# Edits to an antibody Fv against an avian SGNH hydrolase-type esterase domain

The starting design was an antibody Fv that the model could not seat reliably on its target, an SGNH hydrolase-type esterase domain-containing protein from Neognathae. All structures and binding outcomes here are computational predictions, not experimental measurements.

Target sequence: MRMEMKIDAVSCPELATHPHALGLPQQRKKRKVIVVGDSFLRGTEGPICRPDPSHREVSCLPGARIKDIQKNLPTLVRPSDYYPLLVFQVGGDEVATSSPRAMKRDFRALGRLVKGSGAQVVFSSIPPLAGIEEGINRKSQQINSWLRGWCNRQNFGFLDHGMIYRTPGLLATGGASLTQSGRRILGQELAGLIERALN

Starting design: VH: EVQLQQSGAELVKPGASVKLSCTASGFAFEFEHMHWVKQRPEQGLEWIGRINVQYGETKYDPKFQGKATITADTSSNTAYLQLSSLTSEDTAVYYCARIHGPDYWGQGTTLTVSS VL: DIVLTQSQKFMSTSVGDRVSVTCKASQNVEDELAWYQQKPGQSPKALIYSAKFRASGVPDRFTGSGSGTDFTLTISNVQSEDLAEYFCQQTLGGPGTFGGGTKLEIK

Folding the sequences together gives this model.
Amino acid sequence: MRMEMKIDAVSCPELATHPHALGLPQQRKKRKVIVVGDSFLRGTEGPICRPDPSHREVSCLPGARIKDIQKNLPTLVRPSDYYPLLVFQVGGDEVATSSPRAMKRDFRALGRLVKGSGAQVVFSSIPPLAGIEEGINRKSQQINSWLRGWCNRQNFGFLDHGMIYRTPGLLATGGASLTQSGRRILGQELAGLIERALN
Amino acid sequence: EVQLQQSGAELVKPGASVKLSCTASGFAFEFEHMHWVKQRPEQGLEWIGRINVQYGETKYDPKFQGKATITADTSSNTAYLQLSSLTSEDTAVYYCARIHGPDYWGQGTTLTVSS
Amino acid sequence: DIVLTQSQKFMSTSVGDRVSVTCKASQNVEDELAWYQQKPGQSPKALIYSAKFRASGVPDRFTGSGSGTDFTLTISNVQSEDLAEYFCQQTLGGPGTFGGGTKLEIK
């Protein structure tokens, strides 16, 4: 029996949005936005989804490896979605335990799948973090350098987070994850990217 | 809806320069790679080059080095192809395209270089 | 420079047939090869990415195969609307050069 990853996927709630008025044109040919990633996305759904909850979705899969994201992708991108914008924030949970070679292989496999998906695709860098082992940050930077070049070759967009998350106060004690403040900043950064991409 | 709208047909003299435009709508232009392709009558497709819009980085086929210049303007969502020192060999239809992923092609711009 | 050769300039077939269009690269391009269809009077349209993955909306009768230097686009159960020219394109360093094209005629 294949064991699925434990998934704490959070789609944007259909909060108390008002029903569309009968007979009025509403959101014709509006693009779906799907943000997919690992535990780094926890707590980012508010800033990302609030401007348009019915057309924005955040799928947070804590602990997911790149290949786990690939396995789950067909359930996240639906054929009925109009020209989705697909934003990946992946690799952050995996980087401590996986080799760069394995991660690059898995990114390439994910890329081949998404080229046929009908989506516009953007990958985000794996942010280097304050307070973690520098060997892990060096691996993240190695992968990010490759990822930028790979996205350029594959005609994918690339969002470089830079070094902002090396700022103290954005990492939880122990250095393995973002604080609530760090996740808020990430959510704002991704929301800004989406706003620029849709306008 | 996704559209790539190209500028209208051009009739130019040999030795002149021309700048063709391609205006994008319905997708995130900043994060795209925009391609230019030449097609002469009864001939195949010739890839000219592309621009990574986000970084302004270009790549060209060697035979178009020095002939073509590709630029992009994110404020107007427009990609440009400038062709210099025009000759009769530059008479063709020129396409802009977003390639790989859902591909979208402009309608083509006919350039005629007439002595 | 990578040169793509489509050895058949013209091919003729009948509705219901199976036809294969070939593309040979001058050096190893891994799986970085795409196939395009251009119907008369139309802009090109992508059929296959990364050697074997169908683009969205492309019928199952179109299949791609191969890796390295030898690639094939196979059209099963050919339909009259498949009258077109077919191009391969190498994508190893991002989209790059095209093959010379193969015109498919339907009897």

Each variant was made from, and compared with, the best design so far, called the template. Numbering is sequential along each chain. Binder residues are marked VH or VL, and unmarked residues belong to the target.

## VL tyrosine 49 to glutamine

The first edit put glutamine in place of framework residue VL Tyr49, which had no assignable contacts in the unsettled starting design. The calculation disfavored the variant. It also lacked a reliable pose, leaving the cost of removing the ring unexplained.

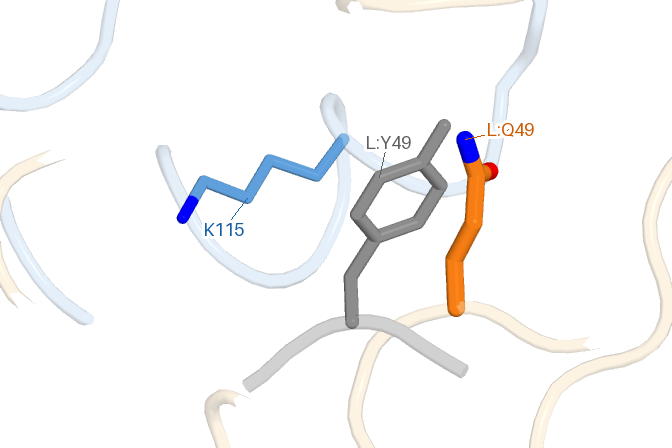
VL tyrosine 49 to glutamine near Lys115, with the old side chain gray, the new one orange and the target blue. Dashes in these pictures mark polar contacts in a single prediction; the text follows the consensus of the predictions, so the two can differ.

## VH glutamate 32 to threonine and glutamate 57 to asparagine

These edits removed negative charge from CDR-H1 and CDR-H2, where neither glutamate had a known partner. The variant scored below the template. Its placement stayed uncertain, and the two effects could not be separated.

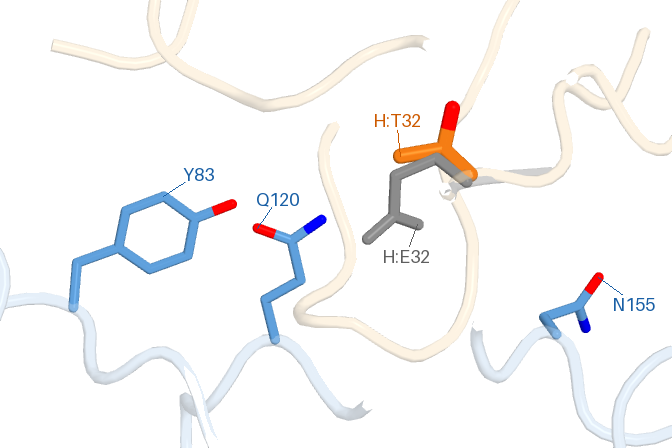
VH glutamate 32 to threonine, with Tyr83, Gln120 and Asn155.

## VH phenylalanine 31 to arginine, VH glutamine 54 to asparagine and VL serine 50 to tryptophan

This variant added charge to CDR-H1, shortened an amide in CDR-H2 and put a large ring in CDR-L2, all at positions without established contacts. By the model, it was less likely to bind. No dependable interface emerged to show why.

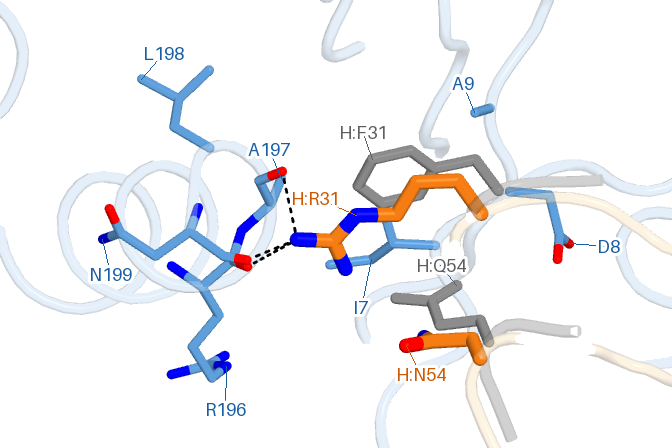
VH phenylalanine 31 to arginine and glutamine 54 to asparagine, with the old binder laid onto the new pose near Ile7 to Ala9 and Arg196 to Asn199.

## VH phenylalanine 27 to leucine, VH tyrosine 55 to arginine and VL glutamate 32 to lysine

Aromatic rings were removed from CDR-H1 and CDR-H2, and a charge was reversed in CDR-L1. None of the old residues had a defined partner. The combination was disfavored by the calculation. The Fv remained unplaced, and no single edit could be blamed.

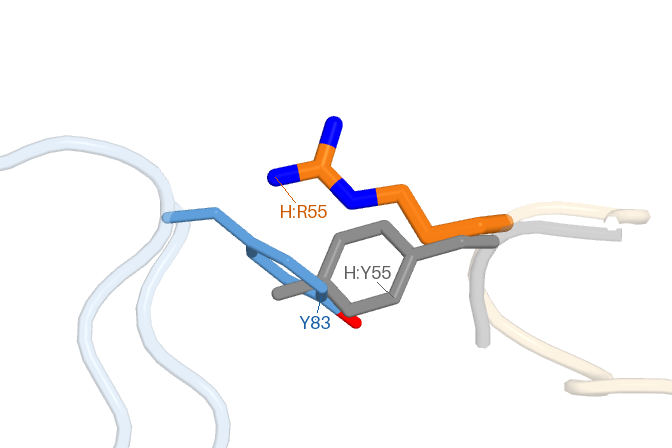
VH tyrosine 55 to arginine near Tyr83, with the old binder laid onto the new pose.

## VH alanine 28 to tyrosine

A bulky aromatic replaced VH Ala28, a CDR-H1 residue with no assignable contacts. This variant scored below the template. The model again found no settled arrangement from which to draw a reason.

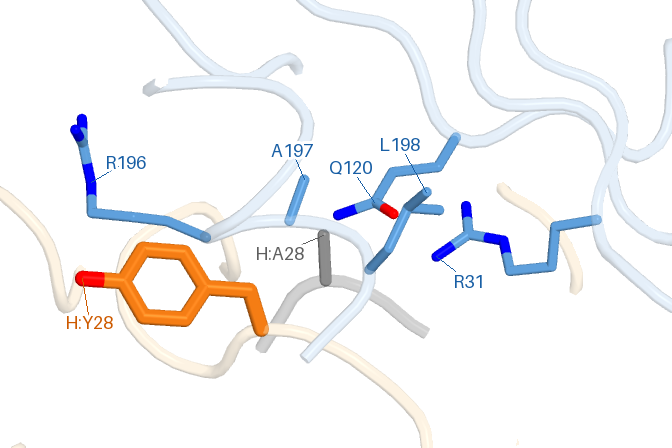
VH alanine 28 to tyrosine, with Arg31, Gln120 and Arg196 to Leu198.

## VH alanine 28 to valine, glutamate 57 to serine and isoleucine 99 to leucine

One edit fell in each VH loop, again at residues without known partners. The model rated the result less likely to bind. Its pose was too uncertain to interpret.

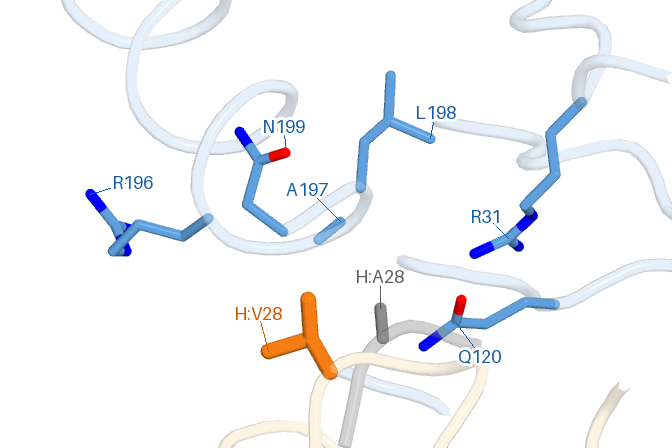
VH alanine 28 to valine, with Arg31, Gln120 and Arg196 to Asn199.

## VH alanine 28 to asparagine

VH Ala28, still without defined contacts, was changed to a small polar amide. The calculation strongly favored this variant, which became the template.

The Fv now had a well-defined pose. VH Asn28 lay against Arg196, Ala197 and Asn199, at the end of the target's last helix, and made a backbone-to-backbone hydrogen bond with Ala197. That bond does not itself require asparagine. The compact amide may have suited the polar helix end, or favored the necessary loop shape, better than alanine or tyrosine did.

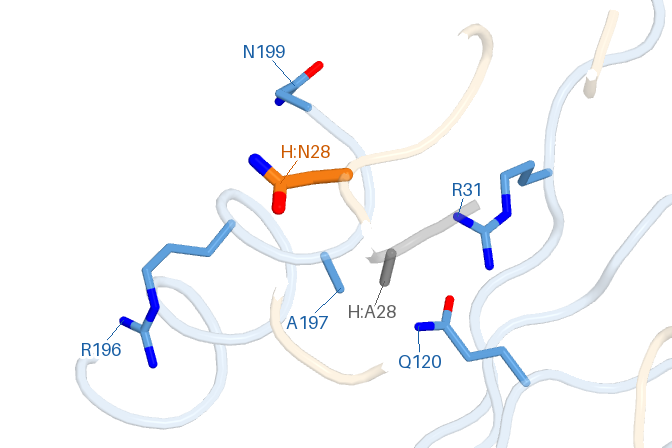
VH alanine 28 to asparagine, with Arg31, Gln120, Arg196, Ala197 and Asn199.

## VH arginine 98 to asparagine and tyrosine 104 to phenylalanine

In CDR-H3, VH Arg98 had only grazed Ala119, Gln120 and Asn155, while VH Tyr104 rested on Tyr83. The edited design scored about level with the template and was not kept.

VH Asn98 brushed Tyr83, and VH Phe104 preserved the ring packing, suggesting that the hydroxyl mattered little. Other contacts shifted with no net benefit, including a VH His33 hydrogen bond that moved from Asn152 to Asn155.

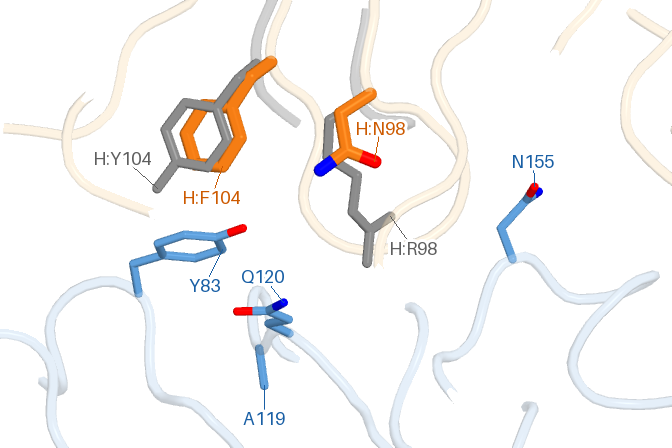
VH arginine 98 to asparagine and tyrosine 104 to phenylalanine, with Tyr83, Ala119, Gln120 and Asn155.

## VL glutamate 32 to serine

Serine replaced VL Glu32 of CDR-L1, which had formed a salt bridge with Lys115 and a hydrogen bond with Gln154. The variant scored far below the template.

The defined pose disappeared. Serine has neither the charge nor the reach of glutamate, so the acid probably anchored VL to these helical residues. The earlier variant carrying lysine here was consistent with that reading, although it included other edits.

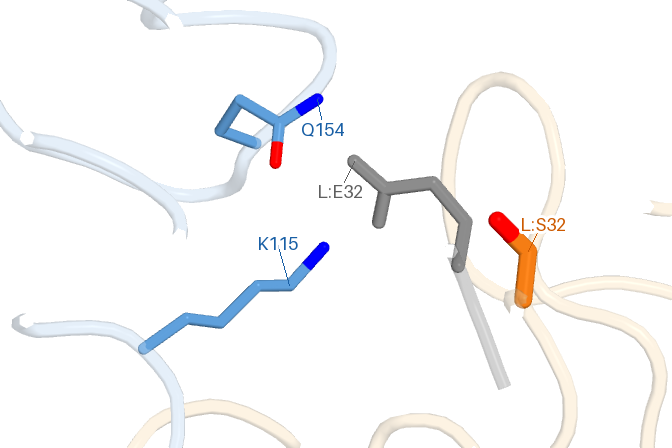
VL glutamate 32 to serine, with Lys115 and Gln154.

## VH asparagine 28 to arginine, VH arginine 50 to glutamate and VL glycine 93 to leucine

VH Asn28 had held the helix end around Ala197, VH Arg50 in CDR-H2 had hydrogen-bonded to Asn152, and VL Gly93 in CDR-L3 had lightly touched Arg153. With all three replaced, the Fv was much less likely to bind, by the model.

It no longer docked reliably. VH Arg28 may have been repelled by Arg196, the charge reversal may have broken the bond to Asn152, or leucine may have strained CDR-L3. The variant could not distinguish these causes.

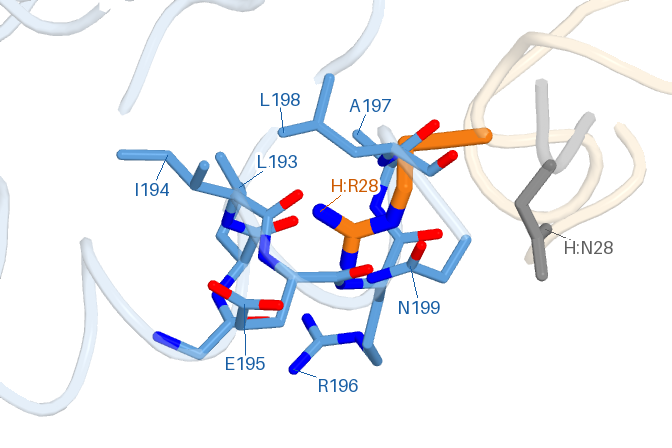
VH asparagine 28 to arginine, with the variant laid onto the earlier design's pose beside Gly192 to Asn199.

## VH phenylalanine 31 to isoleucine and histidine 100 to isoleucine

VH Phe31 had covered Val122, Leu193, Arg196 and Ala197, and VH His100 in CDR-H3 had packed against and hydrogen-bonded to Asn155. The double isoleucine variant was favored by the calculation and became the template.

VH Ile31 reached only Leu193 and Ala197. VH Ile100 gave up the hydrogen bond but lay against both Lys115 and Asn155. Elsewhere, VH Glu30 met Arg196 and VL Phe53 met Arg112. Nonpolar packing along the lysine's hydrocarbon stem may have helped, though neither edit was tested alone.

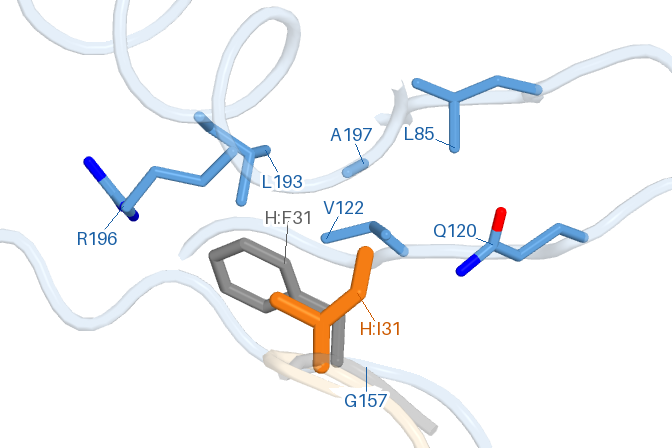
VH phenylalanine 31 to isoleucine, with Val122, Leu193, Arg196 and Ala197 among the target residues drawn.

## VH isoleucine 31 to phenylalanine, VL phenylalanine 53 to tyrosine and VL proline 95 to threonine

VH Ile31 had touched Leu193 and Ala197, VL Phe53 in CDR-L2 had rested on Arg112, and VL Pro95 in CDR-L3 had contacted Asn155. This variant scored above the template and replaced it.

The restored VH Phe31 regained Val122 and Arg196, plausibly filling this largely hydrophobic patch more completely. VL Tyr53 stayed on Arg112, while VL Thr95 had no lasting contact. VH Arg50 and VH Gly101 gained hydrogen bonds to the backbones of Asn152 and Lys115, respectively. VH Arg98 packed against Tyr83, and VH Pro102 left Ala119. Credit could not be divided among the edits, but the preceding gain evidently had not needed VH Ile31 to be retained.

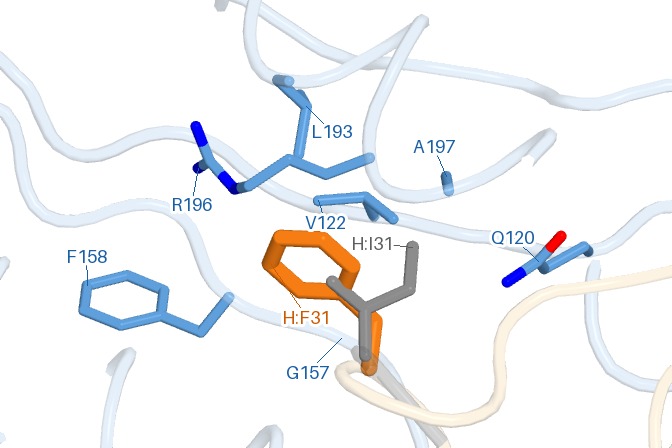
VH isoleucine 31 to phenylalanine, with Val122, Leu193, Arg196 and Ala197 among the target residues drawn.

## VL tyrosine 49 to isoleucine, alanine 55 to glutamine and serine 56 to glutamate

VL Tyr49 had lain across Lys115 and Gly116. In CDR-L2, VL Ala55 had skimmed Gly116, and VL Ser56 had bonded to it backbone to backbone. The calculation strongly disfavored these edits together.

The pose became indeterminate. A flat ring may suit this exposed stretch of backbone, which would also fit the earlier result with glutamine at VL 49. Crowding by the larger residues at VL 55 and 56 was also possible.

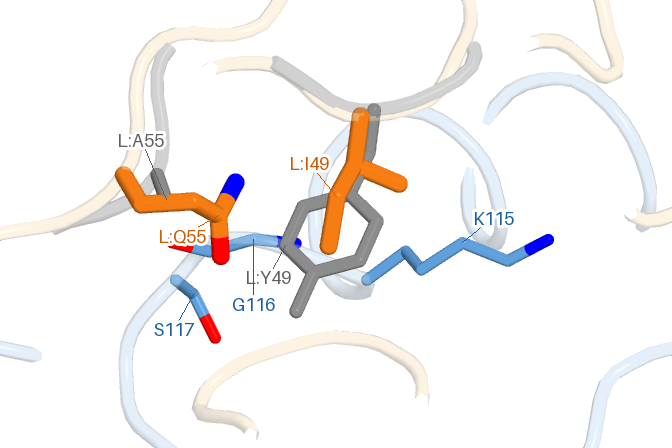
VL tyrosine 49 to isoleucine and alanine 55 to glutamine, with the variant laid onto the earlier design's pose near Lys115 to Ser117.

## VL leucine 92 to tyrosine

Tyrosine replaced VL Leu92, a CDR-L3 residue with no persistent target contact. By the model, the variant was less likely to bind.

The new ring found no partner either. Hydrogen bonds from VH Arg50 to the Asn152 backbone and from VH Gly101 to Gln120 were lost, as was the packing of VH Ile100 on Phe156. The effect was probably indirect, perhaps through displacement of neighboring loops.

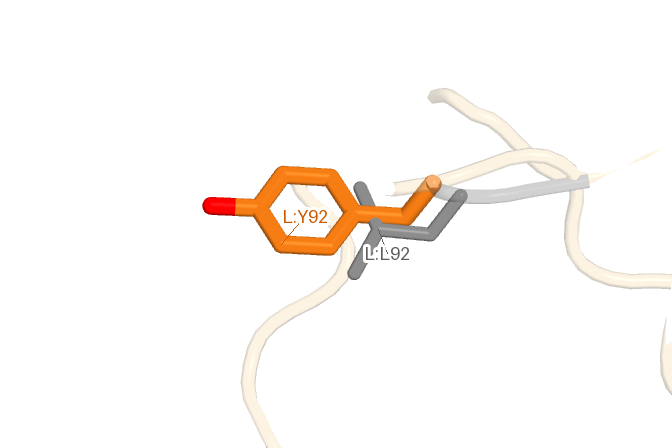
VL leucine 92 to tyrosine, with no target residue close enough to be drawn.

## VH methionine 34 to isoleucine

This edit exchanged one hydrophobic side chain for another at VH Met34, a CDR-H1 residue that made no regular contact with the target. The calculation had no clear preference, and the template stood.

VH Ile34 likewise stayed out of the interface. VH Gly101 traded its backbone bond with Gln120 for one with Ala119, and VH Arg50 lost its bond to the Asn152 backbone, suggesting that these particular bonds were not decisive.

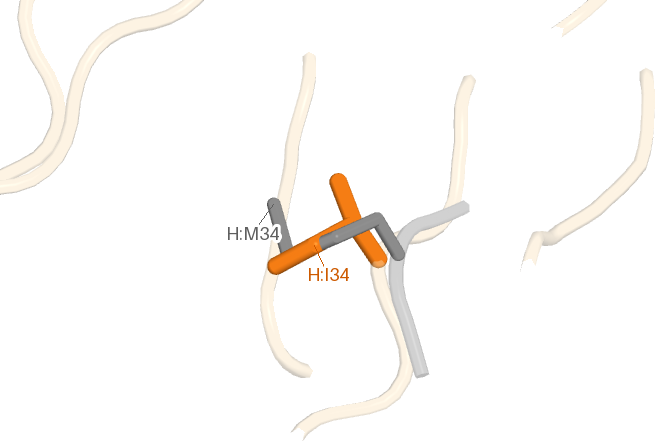
VH methionine 34 to isoleucine, with no target residue close enough to be drawn.

## The resulting design and what the target favored

The best design carried VH alanine 28 to asparagine, VH histidine 100 to isoleucine, VL phenylalanine 53 to tyrosine and VL proline 95 to threonine. It scored far above the start and had a confidently modelled interface.

Final design: VH: EVQLQQSGAELVKPGASVKLSCTASGFNFEFEHMHWVKQRPEQGLEWIGRINVQYGETKYDPKFQGKATITADTSSNTAYLQLSSLTSEDTAVYYCARIIGPDYWGQGTTLTVSS VL: DIVLTQSQKFMSTSVGDRVSVTCKASQNVEDELAWYQQKPGQSPKALIYSAKYRASGVPDRFTGSGSGTDFTLTISNVQSEDLAEYFCQQTLGGTGTFGGGTKLEIK

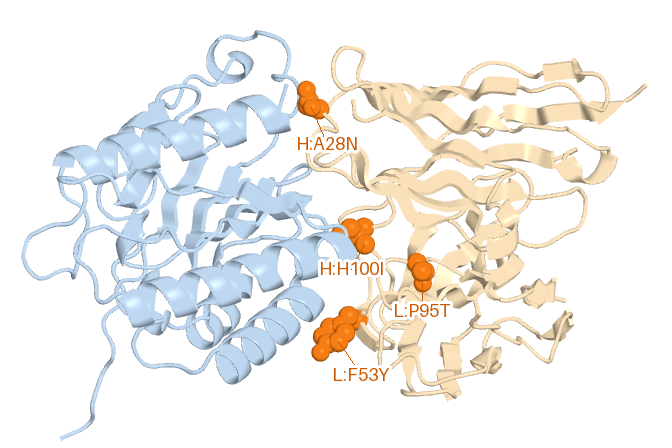
The whole final complex, with the target pale blue, the binder pale orange and side chains that differ from the start as orange spheres.

The predictions most clearly favored a small amide at VH 28, against the helix end from Arg196 to Asn199, and an acid at VL 32, reaching Lys115 and Gln154. Evidence from combined edits also supported phenylalanine at VH 31 over Val122 and Leu193, a branched hydrophobic residue at VH 100 among Lys115, Asn155 and Phe156, and tyrosine at VL 49 on Lys115 and Gly116.

The rest of the modelled interface was less directly tested. VH Glu30 and VL Asp31 formed salt bridges with Arg196 and Arg112, and VL Tyr53 packed on Arg112. Polar VH residues 33, 35, 50, 52 and 57 hydrogen-bonded to Asn152 or Asn155, and the rings of VH Phe27 and VH Tyr104 met Tyr83.

The predictions argued against bulky residues at VH 28, loss of the acid at VL 32 or the ring at VL 49, and tyrosine at VL 92, even though that position had no steady contact with the target.